# Mutating a minibinder against a hydrogenase maturation protease

The target is a hydrogenase maturation protease from Chromatiaceae.

Target sequence: MRDPFPALDPKPLTVIGLGSPWGDDRVGWCLADALAERLSPHQARVLKLDRPGPALLAYIADLQHVVLIDAAVVTNTRIGAIQRLSIDDLATRSVATRNADTSSSHGLGLADTLALGRSLGMLPLALDIYVISIDPMLTRQTGLELTPALAVAMGPLADAISGMVIE

Starting binder: MSEEEIKKAREEVREKIAKLKKEIYALQMIAKRIIKRGDKSKEAKKIFDFLKSSISELSSILKELEAIEEALQ

Structure prediction before any mutation:
């Protein structure tokens, strides 16, 4: 198969919203959409991915700077709490990212995927991981607005990520 | 089915084919790097077997979509 990832004009920043169409699990996608409205294509590439599993590595390998945004169920945090985590933090914490809750038939969780990428040399030069705490009971509904606490949390995070842009 | 409906359906199938090709390529790339690394652990073998099975399943779906695309000419 020919490489479907041809060499493209590299961007200094790539923002990836991880999520699904279900309830508050959309928060990463909603933030990505907000950033795509604020940033020009020259400033950053913005992607939304539907729980890609190991294929995530092909999207991020050899890039300069990647910011991942994901929803998580984190013990003893409030809804909308934002955490910046390392790969090791994901592996060692009681963090159940929505990617980590995927059935075994659909692939590795985010922590295992990124650890695999590190061992294979498939990580970007700089990687920032942001998780936003959600209520797992509010991820079962379709077509609904985000929980207000999440909508409030998105603003400061969008501002922080926009500040990473090299103009 | 009208000509416009056929054209729209064909475009939708083409988009699914492109996405699936990217996914298969990504999994193949990862599997190839696991082999090249030479890691013989049980964990590496389990991941490799999962990738191999996933690639096989997705490749079968790709062939079905390509047949549908051709039929929509």
């Amino acid at each position: 198969m020919r490489d479907p990832f041809p060499a493209l004009d590299p961007k200094p920043l790539t923002v990836i919203g991880l999520g699904s169409p279900w309830g508050d699990d959309r928060v990463g996608w909603c933030l990505a959409d907000a950033l795509a409205e604020r940033l020009s294509p020259h400033q950053a590439r913005v992607l939304k991915l539907d729980r890609p599993g190991p294929a995530l590595l092909a999207y991020i390998a050899d890039l300069q700077h990647v910011v991942l945004i994901d929803a998580a169920v984190v013990t003893n945090t409030r809804i909308g709490a934002i955490q910046r985590l390392s790969i090791d933090d994901l592996a060692t914490r009681s963090v159940a990212t929505r990617n980590a809750d995927t059935s075994s038939s659909h692939g590795l969780g985010l922590a295992d995927t990124l650890a695999l990428g590190r061992s294979l040399g498939m990580l970007p030069l700089a990687l920032d991981i942001y998780v936003i705490s959600i209520d797992p009971m509010l991820t079962r509904q379709t077509g609904l607005e985000l929980t207000p606490a999440l909508a409030v949390a998105m603003g400061p995070l969008a501002d922080a990520i926009s500040g990473m842009v090299i103009e | 089915m009208s000509e416009e409906e056929i054209k729209k359906a064909r475009e939708e199938v083409r988009e699914k084919i492109a996405k699936l090709k990217k996914e298969i390529y990504a999994l193949q790339m990862i599997a190839k790097r696991i082999i090249k690394r030479g890691d013989k652990s049980k964990e590496a073998k389990k991941i490799f077997d999962f990738l191999k099975s996933s690639i096989s399943e997705l490749s079968s779906i790709l062939k079905e979509l390509e047949a549908i695309e051709e039929a929509l000419q």

Every structure and outcome here is a computed prediction, and none has been checked by experiment.

## Mutant 1

Problem: Binder Lys22, in the first helix, rests on target Pro4 and Phe5, while binder Phe50, in the second, meets target Ser105 and His106. What does Lys22Asn + Phe50Arg do?

Solution: Predicted affinity decreases, and the model cannot place the binder reliably. Losing lysine's long carbon chain or the aromatic ring may remove useful nonpolar surface. The starting design remains the running best.

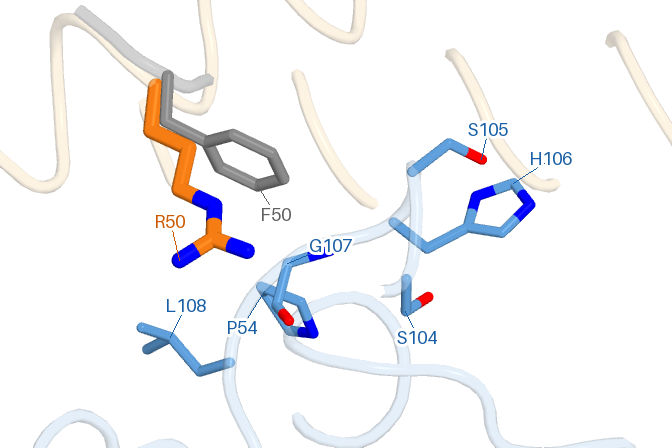
Phe50Arg near target Pro54, His106 and Leu108, with the old side chain gray, the new one orange and target residues blue. Throughout, dashed lines are the polar contacts of just the one model drawn; only those that persist from model to model count as bonds in the text.

## Mutant 2

Problem: Binder Lys21 lies against target Met1, and binder Glu23 grazes target Ala55. How does Lys21Pro + Glu23Asn fare?

Solution: It comes out ahead in the prediction and becomes the running best. Pro21 keeps the Met1 contact, and Asn23 hydrogen-bonds to target Tyr59. Binder Leu27 and Phe50 also reach target Ala55 and Pro54, respectively. Since proline tends to strain helices, the new hydrogen bond is the likelier benefit.

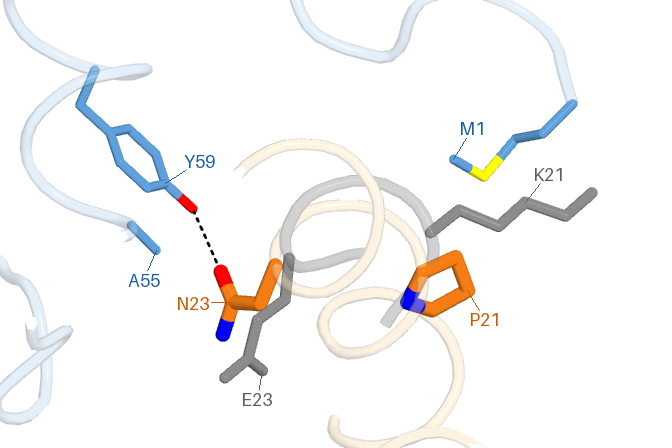
Lys21Pro + Glu23Asn with target Met1, Ala55 and Tyr59.

## Mutant 3

Problem: Binder Ile30 nestles among target Pro54, Leu57 and Met122. Binder Arg33 touches target Leu120 and Met122 and hydrogen-bonds to the Leu120 backbone. What follows from Ile30Arg + Arg33Gln?

Solution: The mutant is far less likely to bind, by the model, which finds no convincing arrangement. Burying a charge in the hydrophobic site around position 30 is a plausible cause, though Gln33 may contribute.

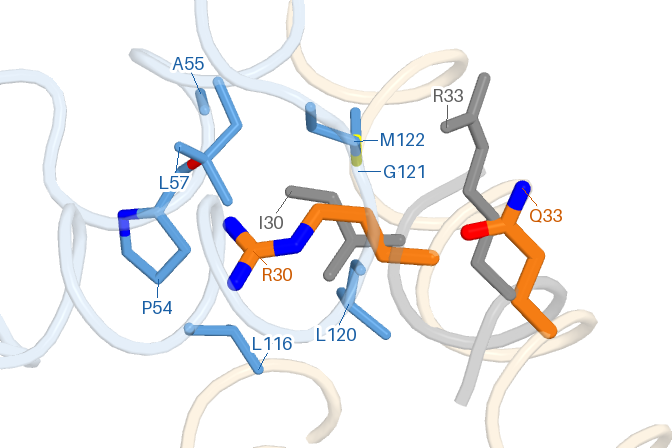
Ile30Arg + Arg33Gln laid onto the earlier pose, near target Pro54, Leu57, Leu120 and Met122.

## Mutant 4

Problem: Binder Arg33 still meets target Leu120 and Met122, and binder Leu51 touches target Pro54. What about Arg33Leu + Leu51Ile?

Solution: Predicted affinity increases sharply, and both mutations are carried forward. Leu33 gives up the backbone hydrogen bond but packs against Leu120, while Ile51 stays on Pro54. Binder Phe50 gains target Leu108, and binder Asn23 gains target Ala55. Leucine probably suits this greasy surface better than a charged side chain, although the two mutations cannot be separated.

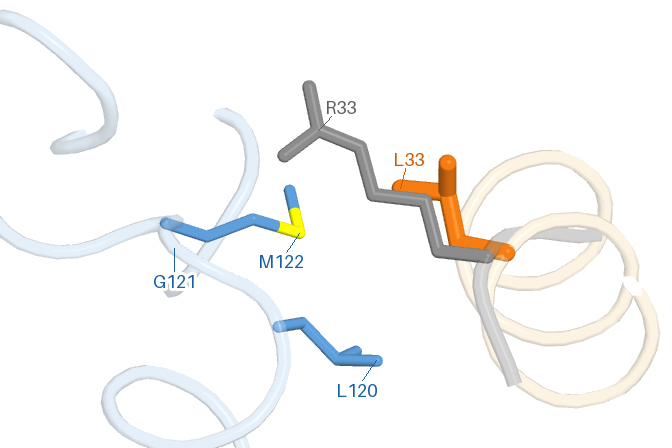
Arg33Leu beside target Leu120, Gly121 and Met122.

## Mutant 5

Problem: Binder Lys19 has no steady partner on the target, and binder Pro21 touches target Met1. Where does Lys19Ile + Pro21Lys lead?

Solution: The modelled interaction gets stronger, making this the running best. Ile19 forms no lasting contact and the restored Lys21 touches Met1, so contacts do not explain the gain. Removing proline may steady the first helix.

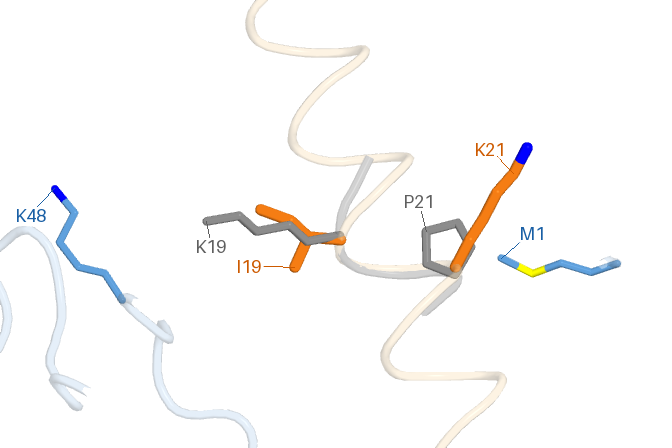
Lys19Ile + Pro21Lys with target Met1 and Lys48.

## Mutant 6

Problem: Binder Tyr25 covers target Asp3, Pro4 and Phe5, and binder Ile47 leans on target Leu116. What is the effect of Tyr25Phe + Ile47Leu?

Solution: The pair is expected to hurt badly. The binder shifts, neither new residue holds a contact, and binder Lys21 and Lys22 lose target Met1 and Tyr59, respectively. Leucine's different branching might disturb the fit, but this mutant cannot assign the blame.

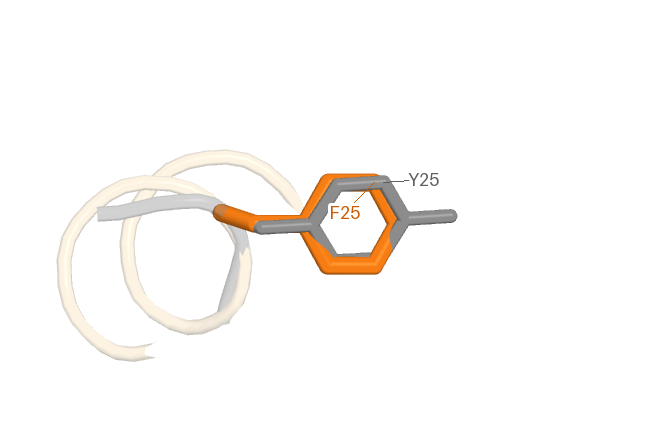
Tyr25Phe with the old binder laid onto the new pose and no target residue close enough to draw.

## Mutant 7

Problem: Binder Glu15 makes no steady target contact, while binder Tyr25 lies over target Asp3, Pro4 and Phe5. How does Glu15Arg + Tyr25Phe compare?

Solution: It comes out far behind in the prediction. Arg15 touches target Pro21 and forms a salt bridge with target Asp50. The binder moves, and its Lys21, Lys22 and Phe25 leave the target's N-terminal loop. The new charge pair may draw it into a poorer position.

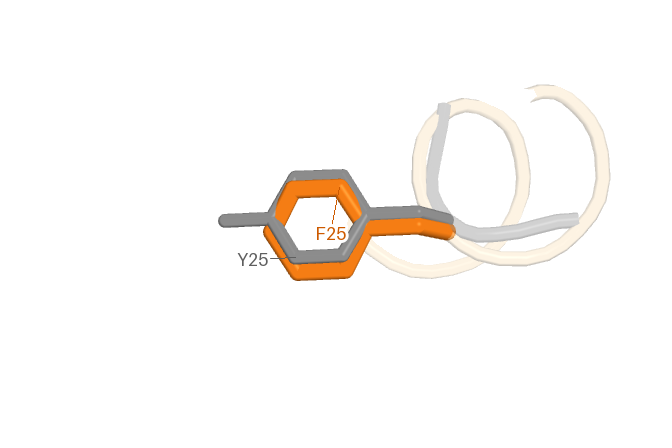
Tyr25Phe, the old binder overlaid on the new pose, with no target residue near enough to show.

## Mutant 8

Problem: Neither Glu15 nor Leu58 of the binder steadily touches the target. What happens with Glu15Arg + Leu58Tyr?

Solution: The modelled interaction gets much weaker. Tyr58 meets target Pro54 and Gly107 and hydrogen-bonds to the backbone of target Leu108. Arg15 again pairs with target Asp50, and the displaced binder again loses target Met1, Pro4 and Phe5. This repetition points to Arg15, and suggests that new contacts need not repay the ones they displace.

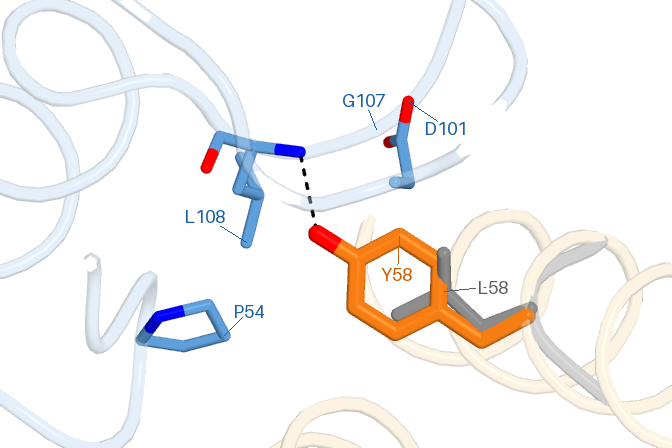
Leu58Tyr near target Pro54, Gly107 and Leu108, with the old binder laid onto the new pose.

## Mutant 9

Problem: Binder Val13 has no regular target contact, and binder Tyr25 sits on target Asp3, Pro4 and Phe5. What does Val13Ala + Tyr25Phe bring?

Solution: Predicted affinity is about unchanged, and the running best stays. Ala13 remains uninvolved, while Phe25 keeps tyrosine's partners and adds target Met1. The hydroxyl therefore looks dispensable, which casts suspicion on Ile47Leu and Glu15Arg in mutants 6 and 7.

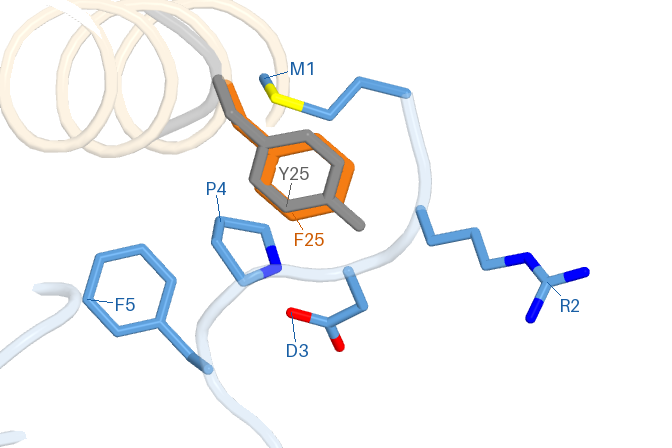
Tyr25Phe beside target Met1, Asp3, Pro4 and Phe5.

## Mutant 10

Problem: Binder Phe50 spans target Pro54, His106 and Leu108, whereas binder Glu57 lacks a steady partner. What comes of Phe50Trp + Glu57Gln?

Solution: This mutant is less likely to bind, by the model. Trp50 retains only Leu108, and Gln57 just brushes target Asp101. The larger ring probably fits less well between the target's helix and loop.

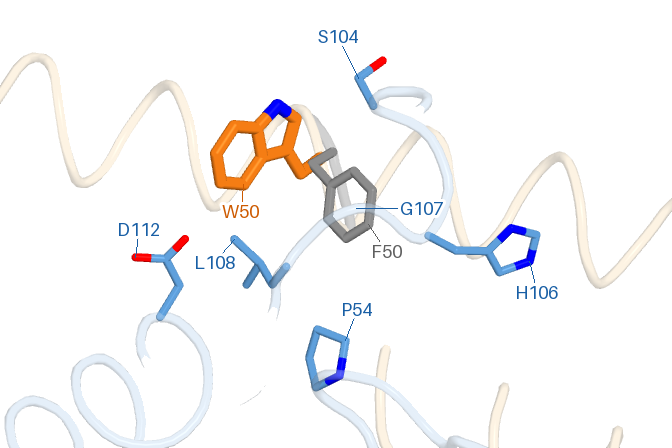
Phe50Trp near target Pro54, His106 and Leu108.

## Mutant 11

Problem: Binder Arg37 lies along target Ser119 and Leu120 and hydrogen-bonds to the Ser119 backbone. Binder Glu57 has no stable contact. How does Arg37Leu + Glu57Pro do?

Solution: Predicted affinity decreases steeply, and no dependable pose emerges. Leucine cannot supply the side-chain hydrogen bond, and proline may kink the second helix. Either could be responsible.

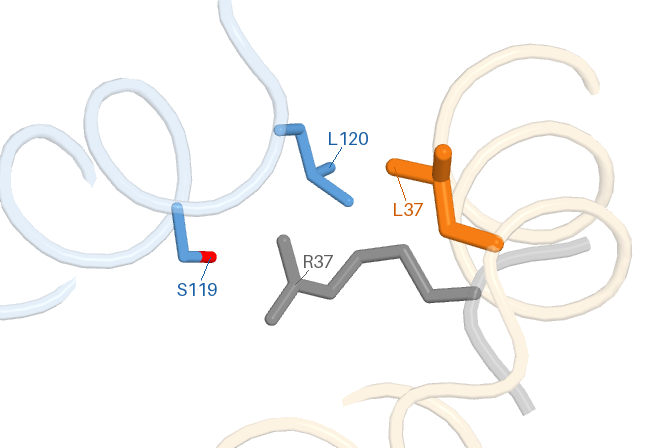
Arg37Leu laid onto the earlier pose, beside target Ser119 and Leu120.

## Mutant 12

Problem: Binder Lys22 touches target Pro4, Phe5 and Tyr59, and binder Ile30 touches target Pro54, Leu57 and Met122. What does Lys22Glu + Ile30Leu change?

Solution: The modelled interaction gets far weaker. In a shifted pose, Glu22 loses its partners and Leu30 lies on target Leu116, Leu120 and Met122. Binder Asn23 trades its hydrogen bond to Tyr59 for one to the backbone of target Leu108. Both the charge reversal and the altered branching could unseat the helix.

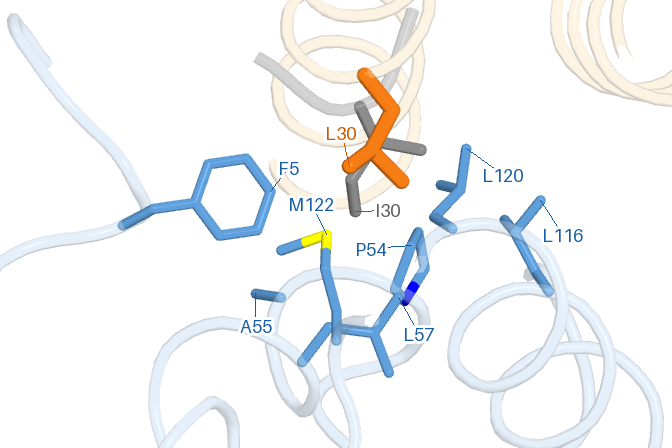
Ile30Leu among target Pro54, Leu57, Leu116, Leu120 and Met122.

## Mutant 13

Problem: Binder Tyr25 covers target Asp3, Pro4 and Phe5, and binder Ala26 fits against target Phe5 and Ala55. What is the result of Tyr25Ser + Ala26Tyr?

Solution: It falls far behind in the prediction, with no trustworthy placement. Moving the ring along by one position probably uncovers the target's loop and crowds a space suited to a methyl group.

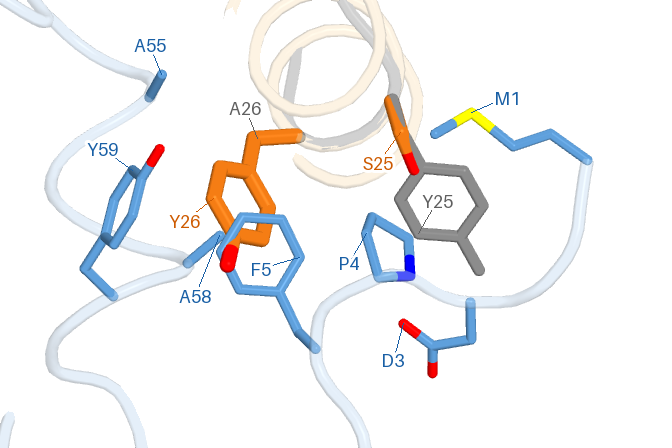
Tyr25Ser + Ala26Tyr laid onto the earlier pose, near target Asp3, Pro4, Phe5 and Ala55.

## Mutant 14

Problem: Binder Lys22 reaches target Pro4, Phe5 and Tyr59, while binder Arg37 engages target Ser119 and Leu120. How does Lys22Val + Arg37His turn out?

Solution: These mutations are expected to hurt greatly. Val22 only skims Tyr59, and His37 keeps Leu120 but loses Ser119 and the hydrogen bond. Binder Lys21 and Leu33 also lose Met1 and Leu120 on the target. Both replacements seem too short.

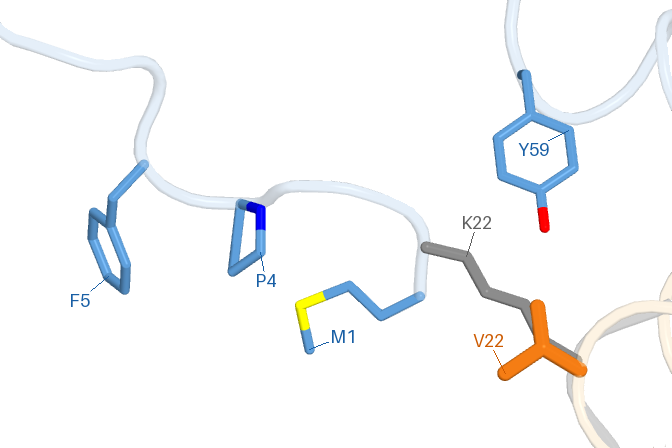
Lys22Val near target Pro4, Phe5 and Tyr59.

## Mutant 15

Problem: Binder Ile47 meets target Leu116, and binder Glu57 has no lasting contact. What does the model make of Ile47Val + Glu57Arg?

Solution: The two designs come out about level in the prediction, so neither mutation is kept. Val47 still touches Leu116, and Arg57 finds no partner. Valine shares isoleucine's branching near the backbone, which may explain why it holds a contact that Leu47 did not.

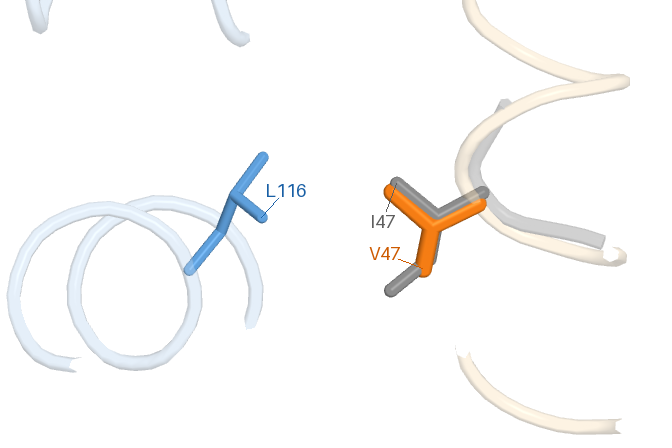
Ile47Val beside target Leu116.

## Mutant 16

Problem: Binder Leu33 now packs against target Leu120 and Met122, while binder Glu57 remains unpaired. What follows from Leu33Asp + Glu57Asp?

Solution: The mutant is much less likely to bind, by the model, and its position is uncertain. Since position 57 has just tolerated a charge reversal, the likelier cause is Asp33, a short, charged residue facing a hydrophobic patch.

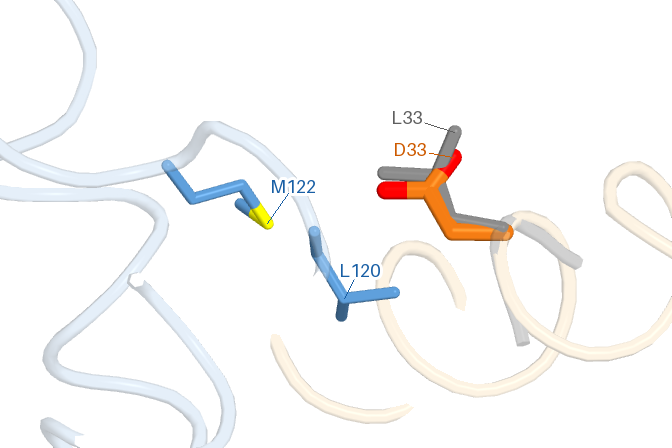
Leu33Asp laid onto the earlier pose, beside target Leu120 and Met122.

## Mutant 17

Problem: Binder Ile30 contacts target Pro54, Leu57 and Met122, with binder Leu33 alongside on target Leu120 and Met122. How does Ile30Phe + Leu33Gly fare?

Solution: Predicted affinity decreases greatly. Phe30 keeps isoleucine's partners and adds Leu120, but Gly33 holds nothing. The binder shifts, losing contacts from its Lys21 and Lys22 to target Met1, Pro4 and Tyr59. The ring may wedge the helix aside, while glycine removes packing and may loosen it.

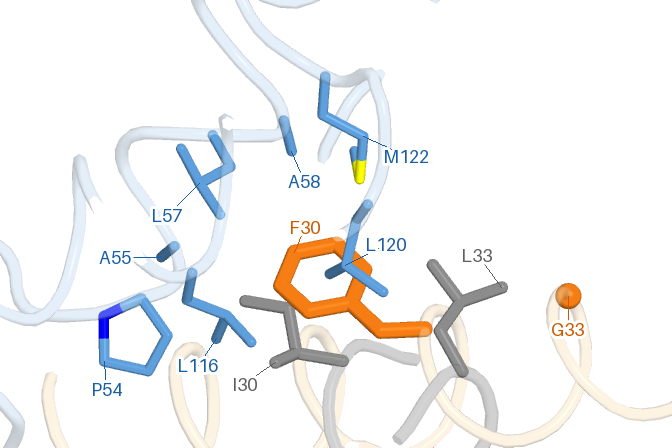
Ile30Phe + Leu33Gly near target Pro54, Leu57, Leu120 and Met122.

## Mutant 18

Problem: Binder Leu33 rests on target Leu120 and Met122, and binder Ile51 now only grazes target Leu116. What does Leu33Arg + Ile51Leu do?

Solution: The modelled interaction gets weaker. Arg33 touches the same residues without regaining its backbone hydrogen bond, and Leu51 meets target Pro54. This reversal of mutant 4 supports that pair again, without separating its members.

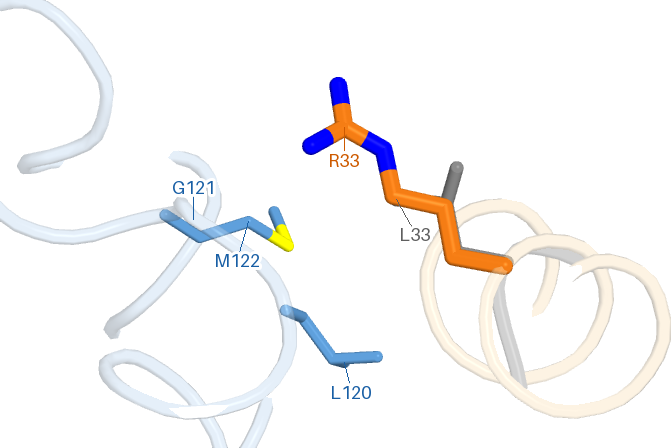
Leu33Arg beside target Leu120, Gly121 and Met122.

## What this target wants from a binder

The best design overall is mutant 5, which carries Lys19Ile + Glu23Asn + Arg33Leu + Leu51Ile. Its predicted affinity is far above that of the start, and its interface is modelled with confidence.

Final binder: MSEEEIKKAREEVREKIAILKKNIYALQMIAKLIIKRGDKSKEAKKIFDFIKSSISELSSILKELEAIEEALQ

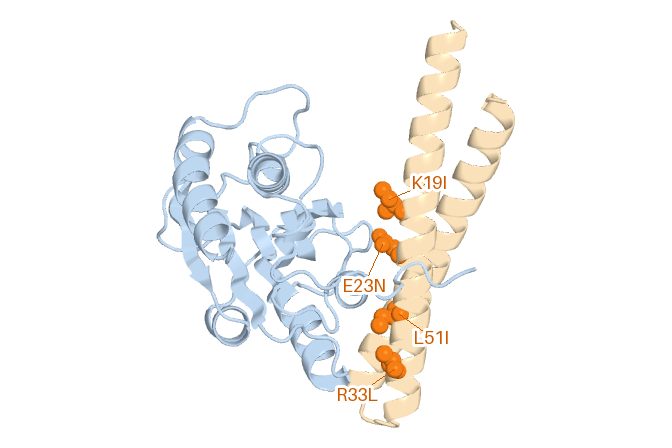
The final complex, with the target pale blue, the binder pale orange and side chains that differ from the start as orange spheres.

The predictions favor a hydrophobic face on the binder's first helix: small Ala26, then Leu27, Met29, Ile30, Leu33 and Ile34. These cover the target's helical stretch from Pro54 to Ala58, along with its Leu116, Leu120 and Met122. The second helix contributes best with isoleucine or valine at 47 and phenylalanine at 50.

Around that core, the model favors long Lys22 and an aromatic ring at 25 against the target's N-terminal loop, with binder Asn23 hydrogen-bonding to target Tyr59 and binder Arg37 to the backbone of target Ser119.

It disfavors binder designs with charge at 30 or 33, bulky rings at 26 or 30, glycine at 33, shorter residues at 22 or 37, tryptophan or arginine at 50, or arginine at 15. Because the mutations came in pairs, these preferences for single positions remain inferences.